**A nanobody against a FeoA-like domain, one replacement at a time**

The most distinctive residue of this site is a tryptophan: a broad aromatic surface with one polar nitrogen, set on a strand among greasy neighbours. The target is the ferrous iron transporter FeoA-like domain-containing protein from Amedibacterium intestinale, possibly one domain of a longer chain. The binder is a nanobody, a single antibody domain that makes contact mainly through three loops, CDR1, CDR2 and CDR3. All structures and outcomes here come from a structure prediction model; no assay has measured binding.

Target sequence: MRADQLKKGEIARIIHIDVEPFLKKRLFFMGVHEGGRIRYIMSSPFYDPLLFMAAGNWLLLRKDIAKQIEVEVGQ

Starting nanobody sequence: EVQLVESGGGLVQPGGSLRLSCTTSTSVLRLFGVGWYRQAPGKQRELVASIFFGGERIYADSMKGRFTISRDNARNTVFLEMNNLTTEDTAVYYCNALFYTPSRVAFDYWGQGTQVTVSS

A model of the two together, with the target as the first chain:
Amino acid sequence: MRADQLKKGEIARIIHIDVEPFLKKRLFFMGVHEGGRIRYIMSSPFYDPLLFMAAGNWLLLRKDIAKQIEVEVGQ
Amino acid sequence: EVQLVESGGGLVQPGGSLRLSCTTSTSVLRLFGVGWYRQAPGKQRELVASIFFGGERIYADSMKGRFTISRDNARNTVFLEMNNLTTEDTAVYYCNALFYTPSRVAFDYWGQGTQVTVSS
Repeated sequence: MRADQLKKGEIARIIHIDVEPFLKKRLFFMGVHEGGRIRYIMSSPFYDPLLFMAAGNWLLLRKDIAKQIEVEVGQ
Repeated sequence: EVQLVESGGGLVQPGGSLRLSCTTSTSVLRLFGVGWYRQAPGKQRELVASIFFGGERIYADSMKGRFTISRDNARNTVFLEMNNLTTEDTAVYYCNALFYTPSRVAFDYWGQGTQVTVSS
């Protein structure tokens, strides 16, 4: 599933990040990488952007970027 | 560009209280959220608390009950009330703002930090 499909409060493992290379480097610098964890917190009133917690930091992602992050809930 | 100015740090005895302030150069209502992080010497920066545009407040688990985050929209200021302080609360406290526009990937902005020292 994709990160934009997480329910409020769900924690997932990042399986694959299919974003363009500059954005992938930016995410890696923030501690967001394949094998890491991500939690969906809330959205703005307009349902974009989405707020996540990753690597102990707040992470705001556009919905179209969150759709490019494959995640697995559970375990 | 969003500018953040922290104030209210200083020296306090164990059991004491401090109120930190973070004043933003733009309306806090235009920000997705404003929060506080802290970094003690030799440790990683950690979340303390954040307040979001809708008024929702989120605290790190270890801070619940001792710290209170609030905002004054008229003054573009976010406050952190810190009570029952211990030496383990000694750190530089940083204000952080989450800013987003529809045309850009979201940014966070950081203040310069304010030192809090808890010592007898």

Residues are numbered sequentially along each chain. The tryptophan is the target's Trp58. Around it lie hydrophobic side chains, including Leu51, Leu59 and Leu60 on strands and Leu27 and Met30 on a helix, while Glu20, Arg26 and Arg62 bring charge to the surroundings. The starting nanobody has no reliably predicted placement on the target, so its contacts cannot be read. Each step below is compared with the parent, the best design so far.

The first step makes two replacements, Phe32Met in CDR1 and Phe52Glu in CDR2. The modelled interface deteriorates, and the starting design remains the parent. Neither version is placed reliably, so the contacts cannot explain the result. Both replacements remove an aromatic ring, and the second also adds a negative charge, which may suit a largely hydrophobic surface poorly. The two effects cannot be separated.

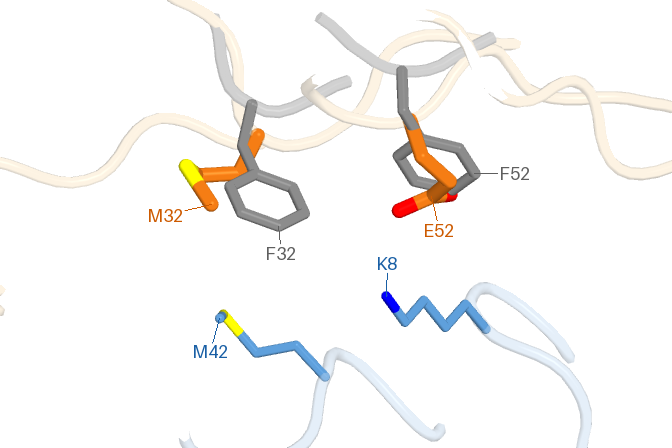
The binder replacements Phe32Met and Phe52Glu, with the old binder laid onto the new pose; old side chains are gray, new ones orange, and the target's Lys8 and Met42 blue. Throughout, dashed lines are the polar contacts of just the one model drawn; the text follows the consensus of the predictions, so the two can differ.

The next step is Val34Ala, in CDR1. The modelled interface improves greatly, and the alanine is carried forward. The binder now has a pose that can be read, with Ala34 lightly touching the target's Trp58. Alanine is smaller than valine and may ease the fit of the loop, but one light contact does not account for so large a gain.

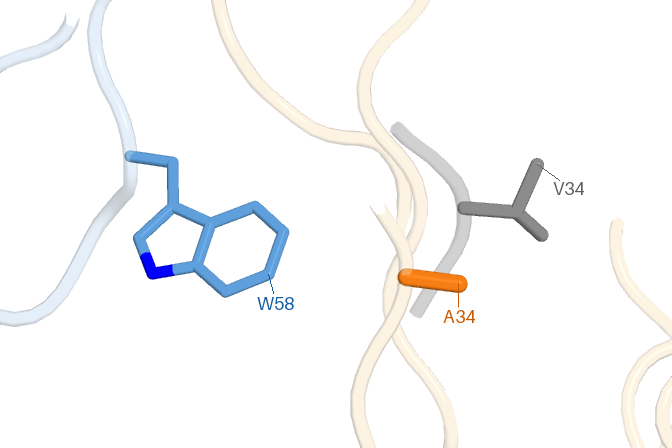
The binder replacement Val34Ala beside the target's Trp58.

Two CDR3 replacements come together next: Phe99Tyr and Asp108Asn. With them the modelled interface deteriorates sharply, and the parent stays as it was. In the parent, Phe99 only grazes the target's Leu60. Asp108 does much more: it lies against Asn57 and Trp58, its side chain hydrogen-bonds to the backbone of Trp58, and the two backbones are bonded as well. The variant loses its reliable placement, so none of this can be traced in it. Asparagine is still polar but lacks aspartate's negative charge, which may matter here; the added hydroxyl of Tyr99 could also contribute.

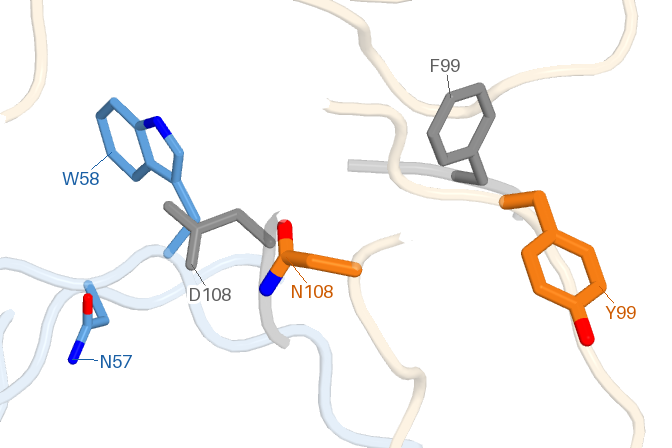
The binder replacements Phe99Tyr and Asp108Asn, with the target's Asn57 and Trp58.

Phe107Leu, also in CDR3, is the following step. The modelled interface deteriorates sharply and the parent is kept. Phe107 rests against the target's Leu27, Met30 and Leu59, a wholly hydrophobic group. Leucine is hydrophobic too, but shorter than phenylalanine, and may leave part of this space unfilled. No dependable pose remains to test that idea.

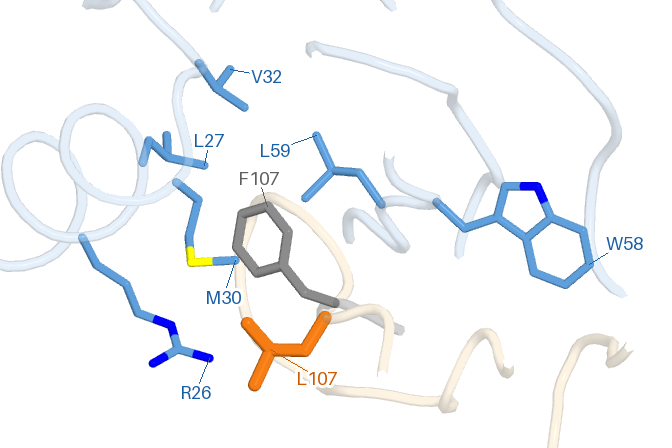
The binder replacement Phe107Leu, with the variant laid onto the earlier design's pose, near the target's Leu27, Met30 and Leu59.

At Asp108 again, the step is Asp108Gln. Once more there is a large deterioration in the modelled interface, and Asp108 remains. The parent's contacts with Asn57 and Trp58 are those described above, and the variant has no trustworthy pose in which to look for them. Glutamine is longer than aspartate and uncharged, so either difference could be responsible.

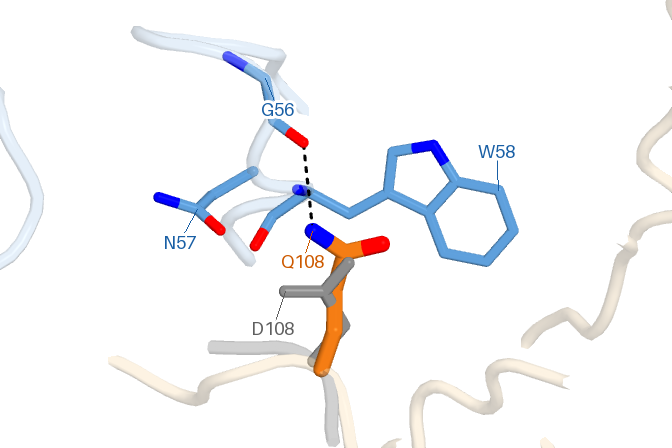
The binder replacement Asp108Gln, with the target's Gly56, Asn57 and Trp58.

A paired step follows, Gly33Ala in CDR1 and Phe107Tyr in CDR3. The modelled interface deteriorates, and neither replacement is kept. Ala33 gains a fuller contact with the target's Trp58, which Gly33 only brushes. Tyr107 keeps Met30 but loses Leu27 and Leu59. Elsewhere, Val105 exchanges Leu23 for Met30, Phe32 leaves Met42, and Tyr37 loses its hydrogen bond to Trp58. Tyrosine's hydroxyl may sit uneasily among hydrophobic side chains, though the pairing prevents a firm assignment.

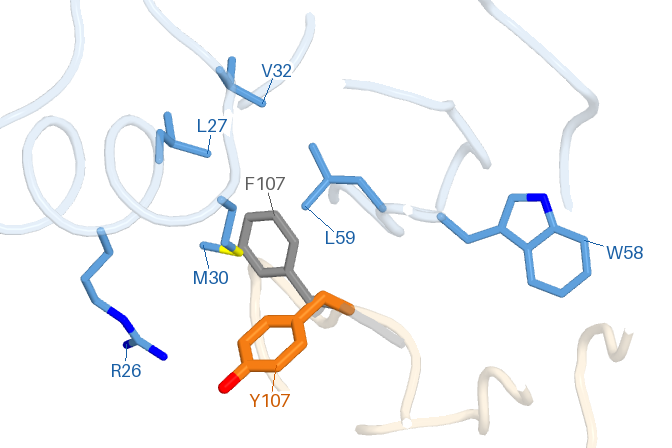
The binder replacement Phe107Tyr, with the target's Leu27, Met30 and Leu59.

Ser103Glu and Ala106Ser, both in CDR3, are made together. The modelled interface improves, and both are carried into the new parent. The listed contacts are unchanged: residue 103 still touches the target's Arg62 only lightly, and residue 106 still pairs with Leu60 backbone to backbone. A negative charge near Arg62 could be favourable, but no salt bridge is modelled there, and the contacts do not show which replacement helps.

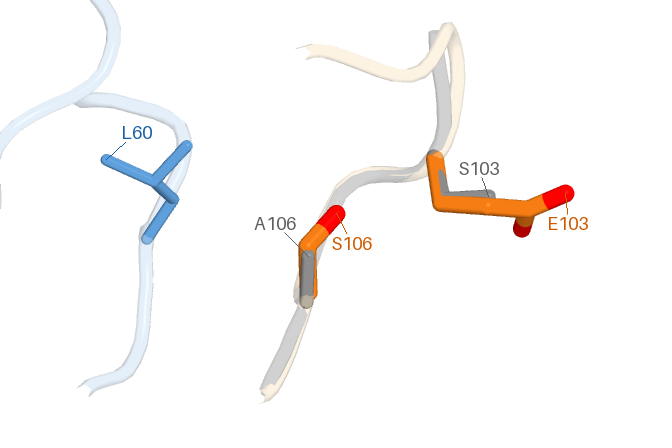
The binder replacements Ser103Glu and Ala106Ser, with the target's Leu60.

In this new parent, Phe107 lies against the target's Leu27, Met30, Val32 and Leu59. The step Phe107Met leaves the modelled interface about where it was, and phenylalanine is retained. Met107 holds on to Met30 and Leu59, gives up Leu27 and Val32, and reaches Asn57, while Val105 gains Met30. Methionine is long, flexible and hydrophobic, which may let it stand in for the ring where the shorter leucine did not.

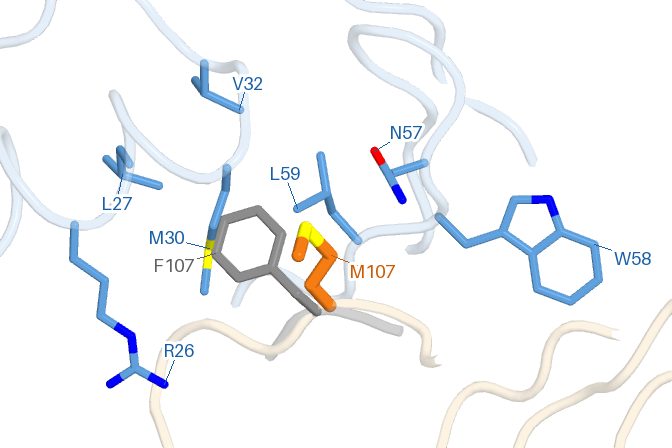
The binder replacement Phe107Met, with the target's Met30, Asn57 and Leu59 among the residues drawn.

Asn96His, at the start of CDR3, is next. The modelled interface hardly changes, and the parent keeps Asn96. Both side chains lie against the target's Trp58. The one recorded loss is the hydrogen bond from Tyr37, a framework residue, to Trp58. Histidine can offer both polarity and a flat ring to tryptophan, which may be why it is tolerated.

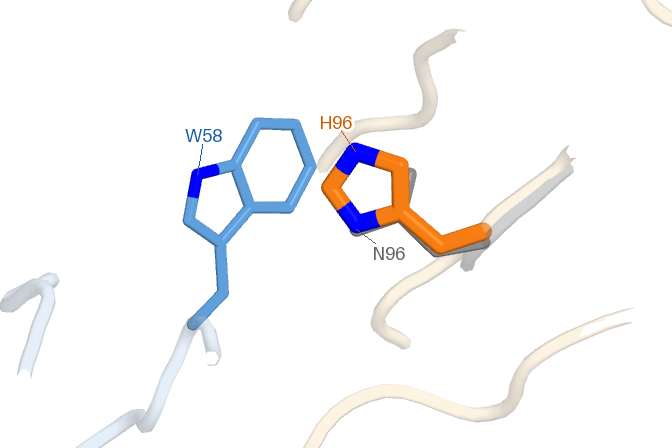
The binder replacement Asn96His beside the target's Trp58.

The next pair is Gly33Tyr in CDR1 and Tyr100Leu in CDR3. Together they make the modelled interface deteriorate, and the parent is unchanged. Both new side chains actually gain contact: Tyr33 lies against the target's Trp58, and Leu100 against Pro49, where Tyr100 had only grazed Ser44 and Pro45. The cost appears among the neighbours. Ser50, Phe52 and Asn96 all lose their packing against Trp58, although Asn96 gains a hydrogen bond to it. A bulky Tyr33 may crowd them out, but Leu100 could share the blame.

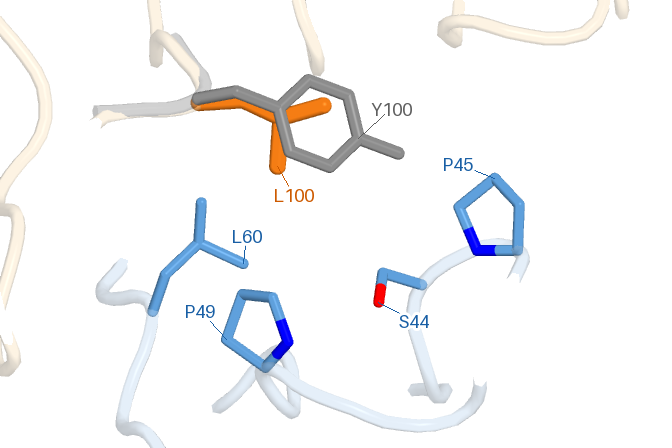
The binder replacement Tyr100Leu, with the target's Ser44, Pro45, Pro49 and Leu60.

In CDR3, the step Leu98Phe brings a large deterioration in the modelled interface, and Leu98 stays. Leu98 sits against the target's Trp58 and Leu60; Phe98 keeps Trp58 but trades Leu60 for Leu51. Around it, Ser50 and Asn96 lose Trp58, and the framework residue Trp110 loses its hydrogen bond to Asn57, while Tyr100 gains Pro49. The larger ring probably needs more room than this spot offers.

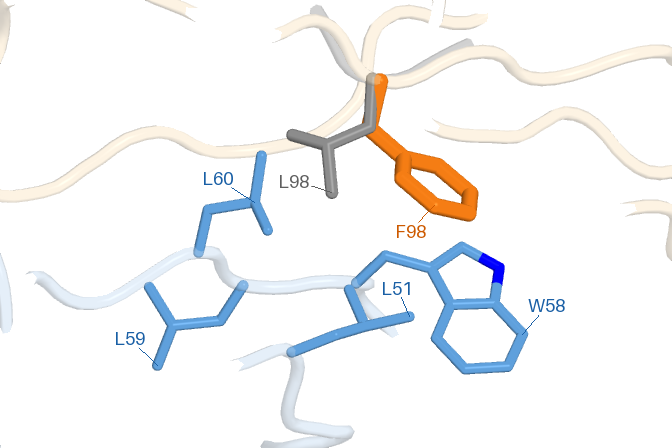
The binder replacement Leu98Phe, with the target's Leu51, Trp58, Leu59 and Leu60.

Arg104Leu moves attention to the charged edge of the site. The modelled interface deteriorates, and the arginine is retained. Arg104, in CDR3, forms a salt bridge with the target's Glu20, lies against Arg62 and Ile65, and pairs with Arg62 through the backbone. Leu104 preserves everything except the salt bridge. Leucine carries no charge to answer Glu20, which is the likeliest reason for the decline.

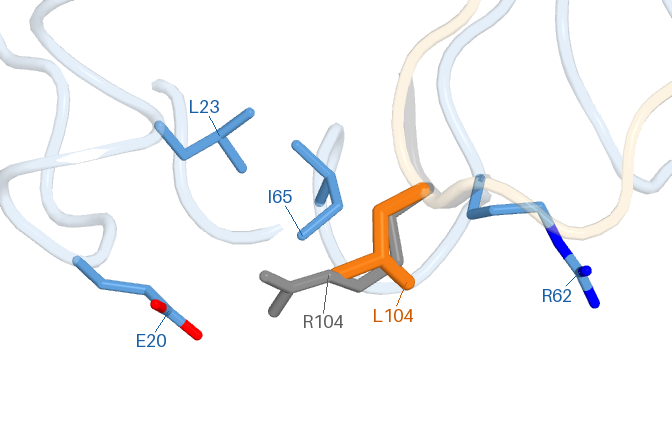
The binder replacement Arg104Leu, with the target's Glu20, Leu23, Arg62 and Ile65.

Gly33Thr and Tyr100Gly are introduced together. The result is a sharp deterioration of the modelled interface, and the parent is kept. The variant has no reliable placement, so its contacts cannot be compared with the parent's light touches, from Gly33 to the target's Trp58 and from Tyr100 to Ser44 and Pro45. Glycine removes the whole Tyr100 side chain and threonine adds bulk at position 33; either change may be harmful.

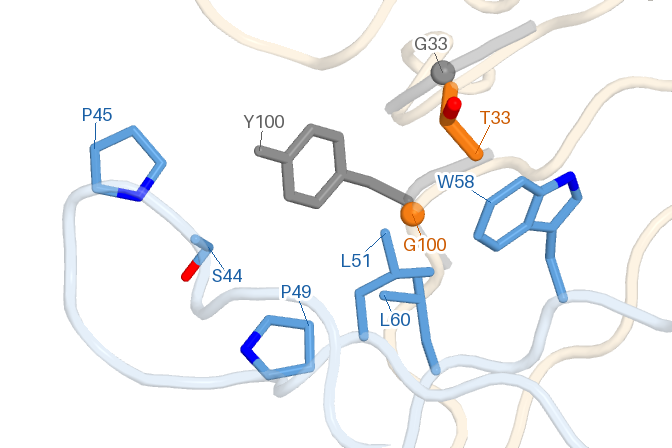
The binder replacements Gly33Thr and Tyr100Gly, with the target's Pro49, Trp58 and Leu60 among the residues drawn.

With Ser106Asp, in CDR3, the modelled interface again deteriorates sharply, and the parent keeps Ser106. The binder shifts on the target. Asp106 forms a salt bridge with Arg26, and its backbone also hydrogen-bonds to that residue, but the backbone pairing with Leu60 disappears. Asn96 loses Trp58 and Leu98 loses Leu60. Phe32 gains Ser43 and Pro49, and Tyr37 now bonds to the backbone of Trp58 instead of its side chain. Attraction between opposite charges may draw the loop towards Arg26, at the expense of the existing arrangement.

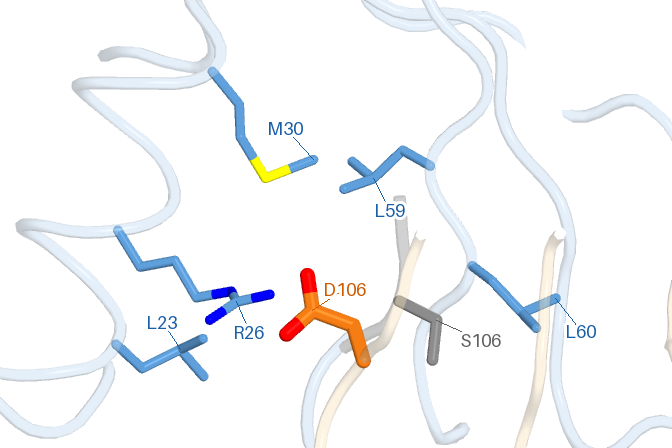
The binder replacement Ser106Asp, with the target's Arg26, Leu59 and Leu60 among the residues drawn.

Phe32Leu, in CDR1, is tried alone. It causes a large deterioration in the modelled interface, and the phenylalanine remains. Phe32 lies against the target's Met42, Ser44, Leu51 and Leu60, but the leucine variant has no dependable pose. Leucine is smaller and lacks the aromatic ring, so it may cover this mostly hydrophobic patch less well.

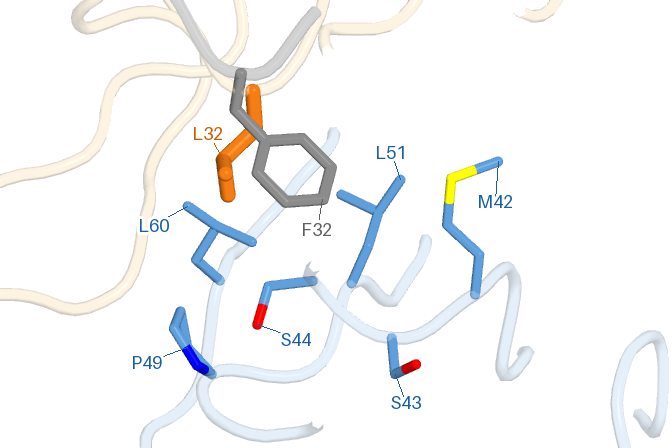
The binder replacement Phe32Leu, with the variant laid onto the earlier design's pose, near the target's Met42, Ser44, Leu51 and Leu60.

The step Arg104Tyr returns to the charged edge. The modelled interface deteriorates sharply, and Arg104 is kept. Tyr104 retains the backbone pairing with the target's Arg62 and the packing against Arg62 and Ile65, but not the salt bridge with Glu20. Tyr100 gains Pro49, and Asn96 loses Trp58. As with leucine, the missing positive charge is the plainest explanation.

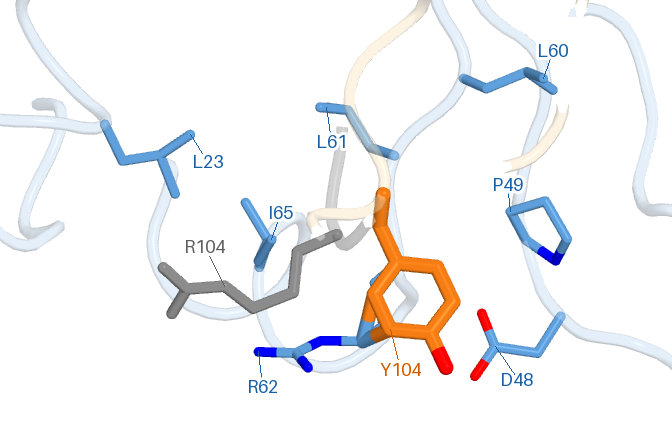
The binder replacement Arg104Tyr, with the target's Arg62 and Ile65 among the residues drawn.

Leu98Val is the next step, in the middle of CDR3. The modelled interface improves, and valine is carried forward. Val98 touches the same two target residues as Leu98 did, Trp58 and Leu60, so the contacts do not explain the gain. Valine is slightly smaller while still hydrophobic, and may fit the space more comfortably.

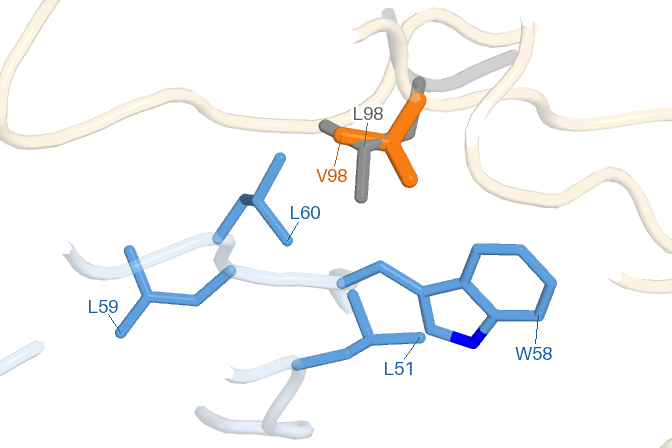
The binder replacement Leu98Val, with the target's Leu51, Trp58, Leu59 and Leu60.

The step Asp108Ser is made on this new parent. The modelled interface deteriorates, and aspartate stays. Ser108 keeps much of the pattern: the backbone pairing with the target's Trp58, the side-chain hydrogen bond to that residue's backbone, and packing against Trp58. It also hydrogen-bonds to Asn57, though it no longer packs there, and Glu103 gains a salt bridge with Arg26. Since so many contacts survive, the loss of the negative charge is a plausible reason for the decline.

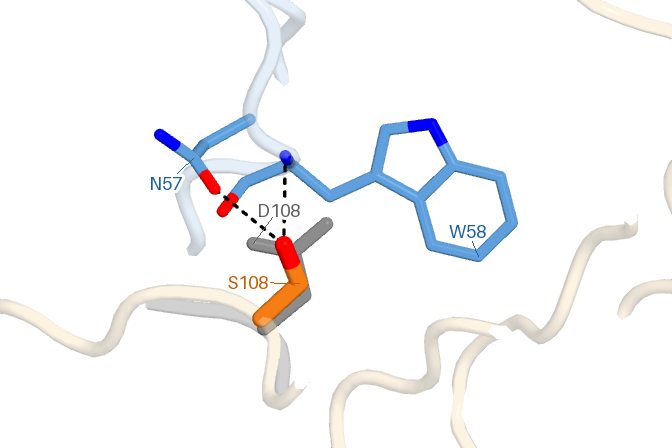
The binder replacement Asp108Ser, with the target's Asn57 and Trp58.

The best design is therefore the parent of that step, which carries Val34Ala, Leu98Val, Ser103Glu and Ala106Ser. Its modelled interface is greatly improved over the start, and its pose is predicted with moderate confidence.

Best nanobody sequence: EVQLVESGGGLVQPGGSLRLSCTTSTSVLRLFGAGWYRQAPGKQRELVASIFFGGERIYADSMKGRFTISRDNARNTVFLEMNNLTTEDTAVYYCNAVFYTPERVSFDYWGQGTQVTVSS

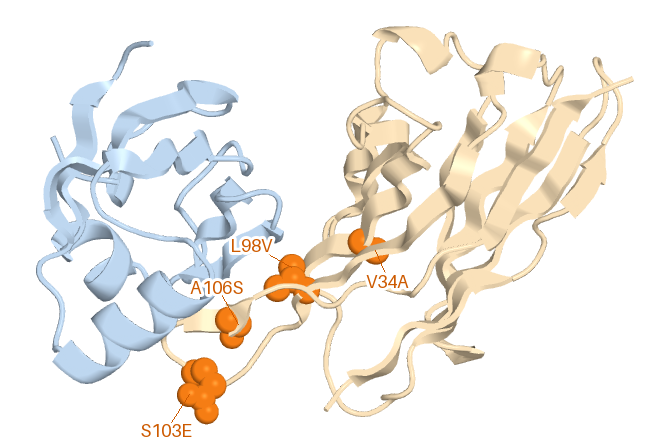
The whole complex, with the target in pale blue, the binder in pale orange, and the side chains that differ from the start shown as orange spheres.

What this target wants, as far as the predictions show, is a nanobody that surrounds Trp58 without crowding it. In the best design, Ser50, Phe52, Asn96, Val98 and Asp108 lie against that residue, and Tyr37 hydrogen-bonds to it. The predictions favor a compact hydrophobic side chain at position 98, where valine does better than leucine and phenylalanine much worse. Aspartate is favored at 108: asparagine, glutamine and serine all do worse, although asparagine was tried only alongside Phe99Tyr. At 96, asparagine and histidine look interchangeable.

The hydrophobic flanks call for large side chains. Phenylalanine is favored at 32, since leucine alone does much worse; methionine also fared poorly there, but only together with Phe52Glu. At 107, phenylalanine or methionine serves, leucine does not, and tyrosine is doubtful, having been tried only with Gly33Ala. At the charged edge, position 104 calls for arginine to meet Glu20, as both uncharged replacements do worse.

Small residues are favored at 34 and 106, where alanine and serine respectively are kept, and aspartate at 106 is best avoided. Glu103 and Ser106 arrived together, so their separate value is unknown. Every replacement of Gly33 or Tyr100 came with a partner and did worse, which makes leaving both alone the cautious choice rather than a proven rule.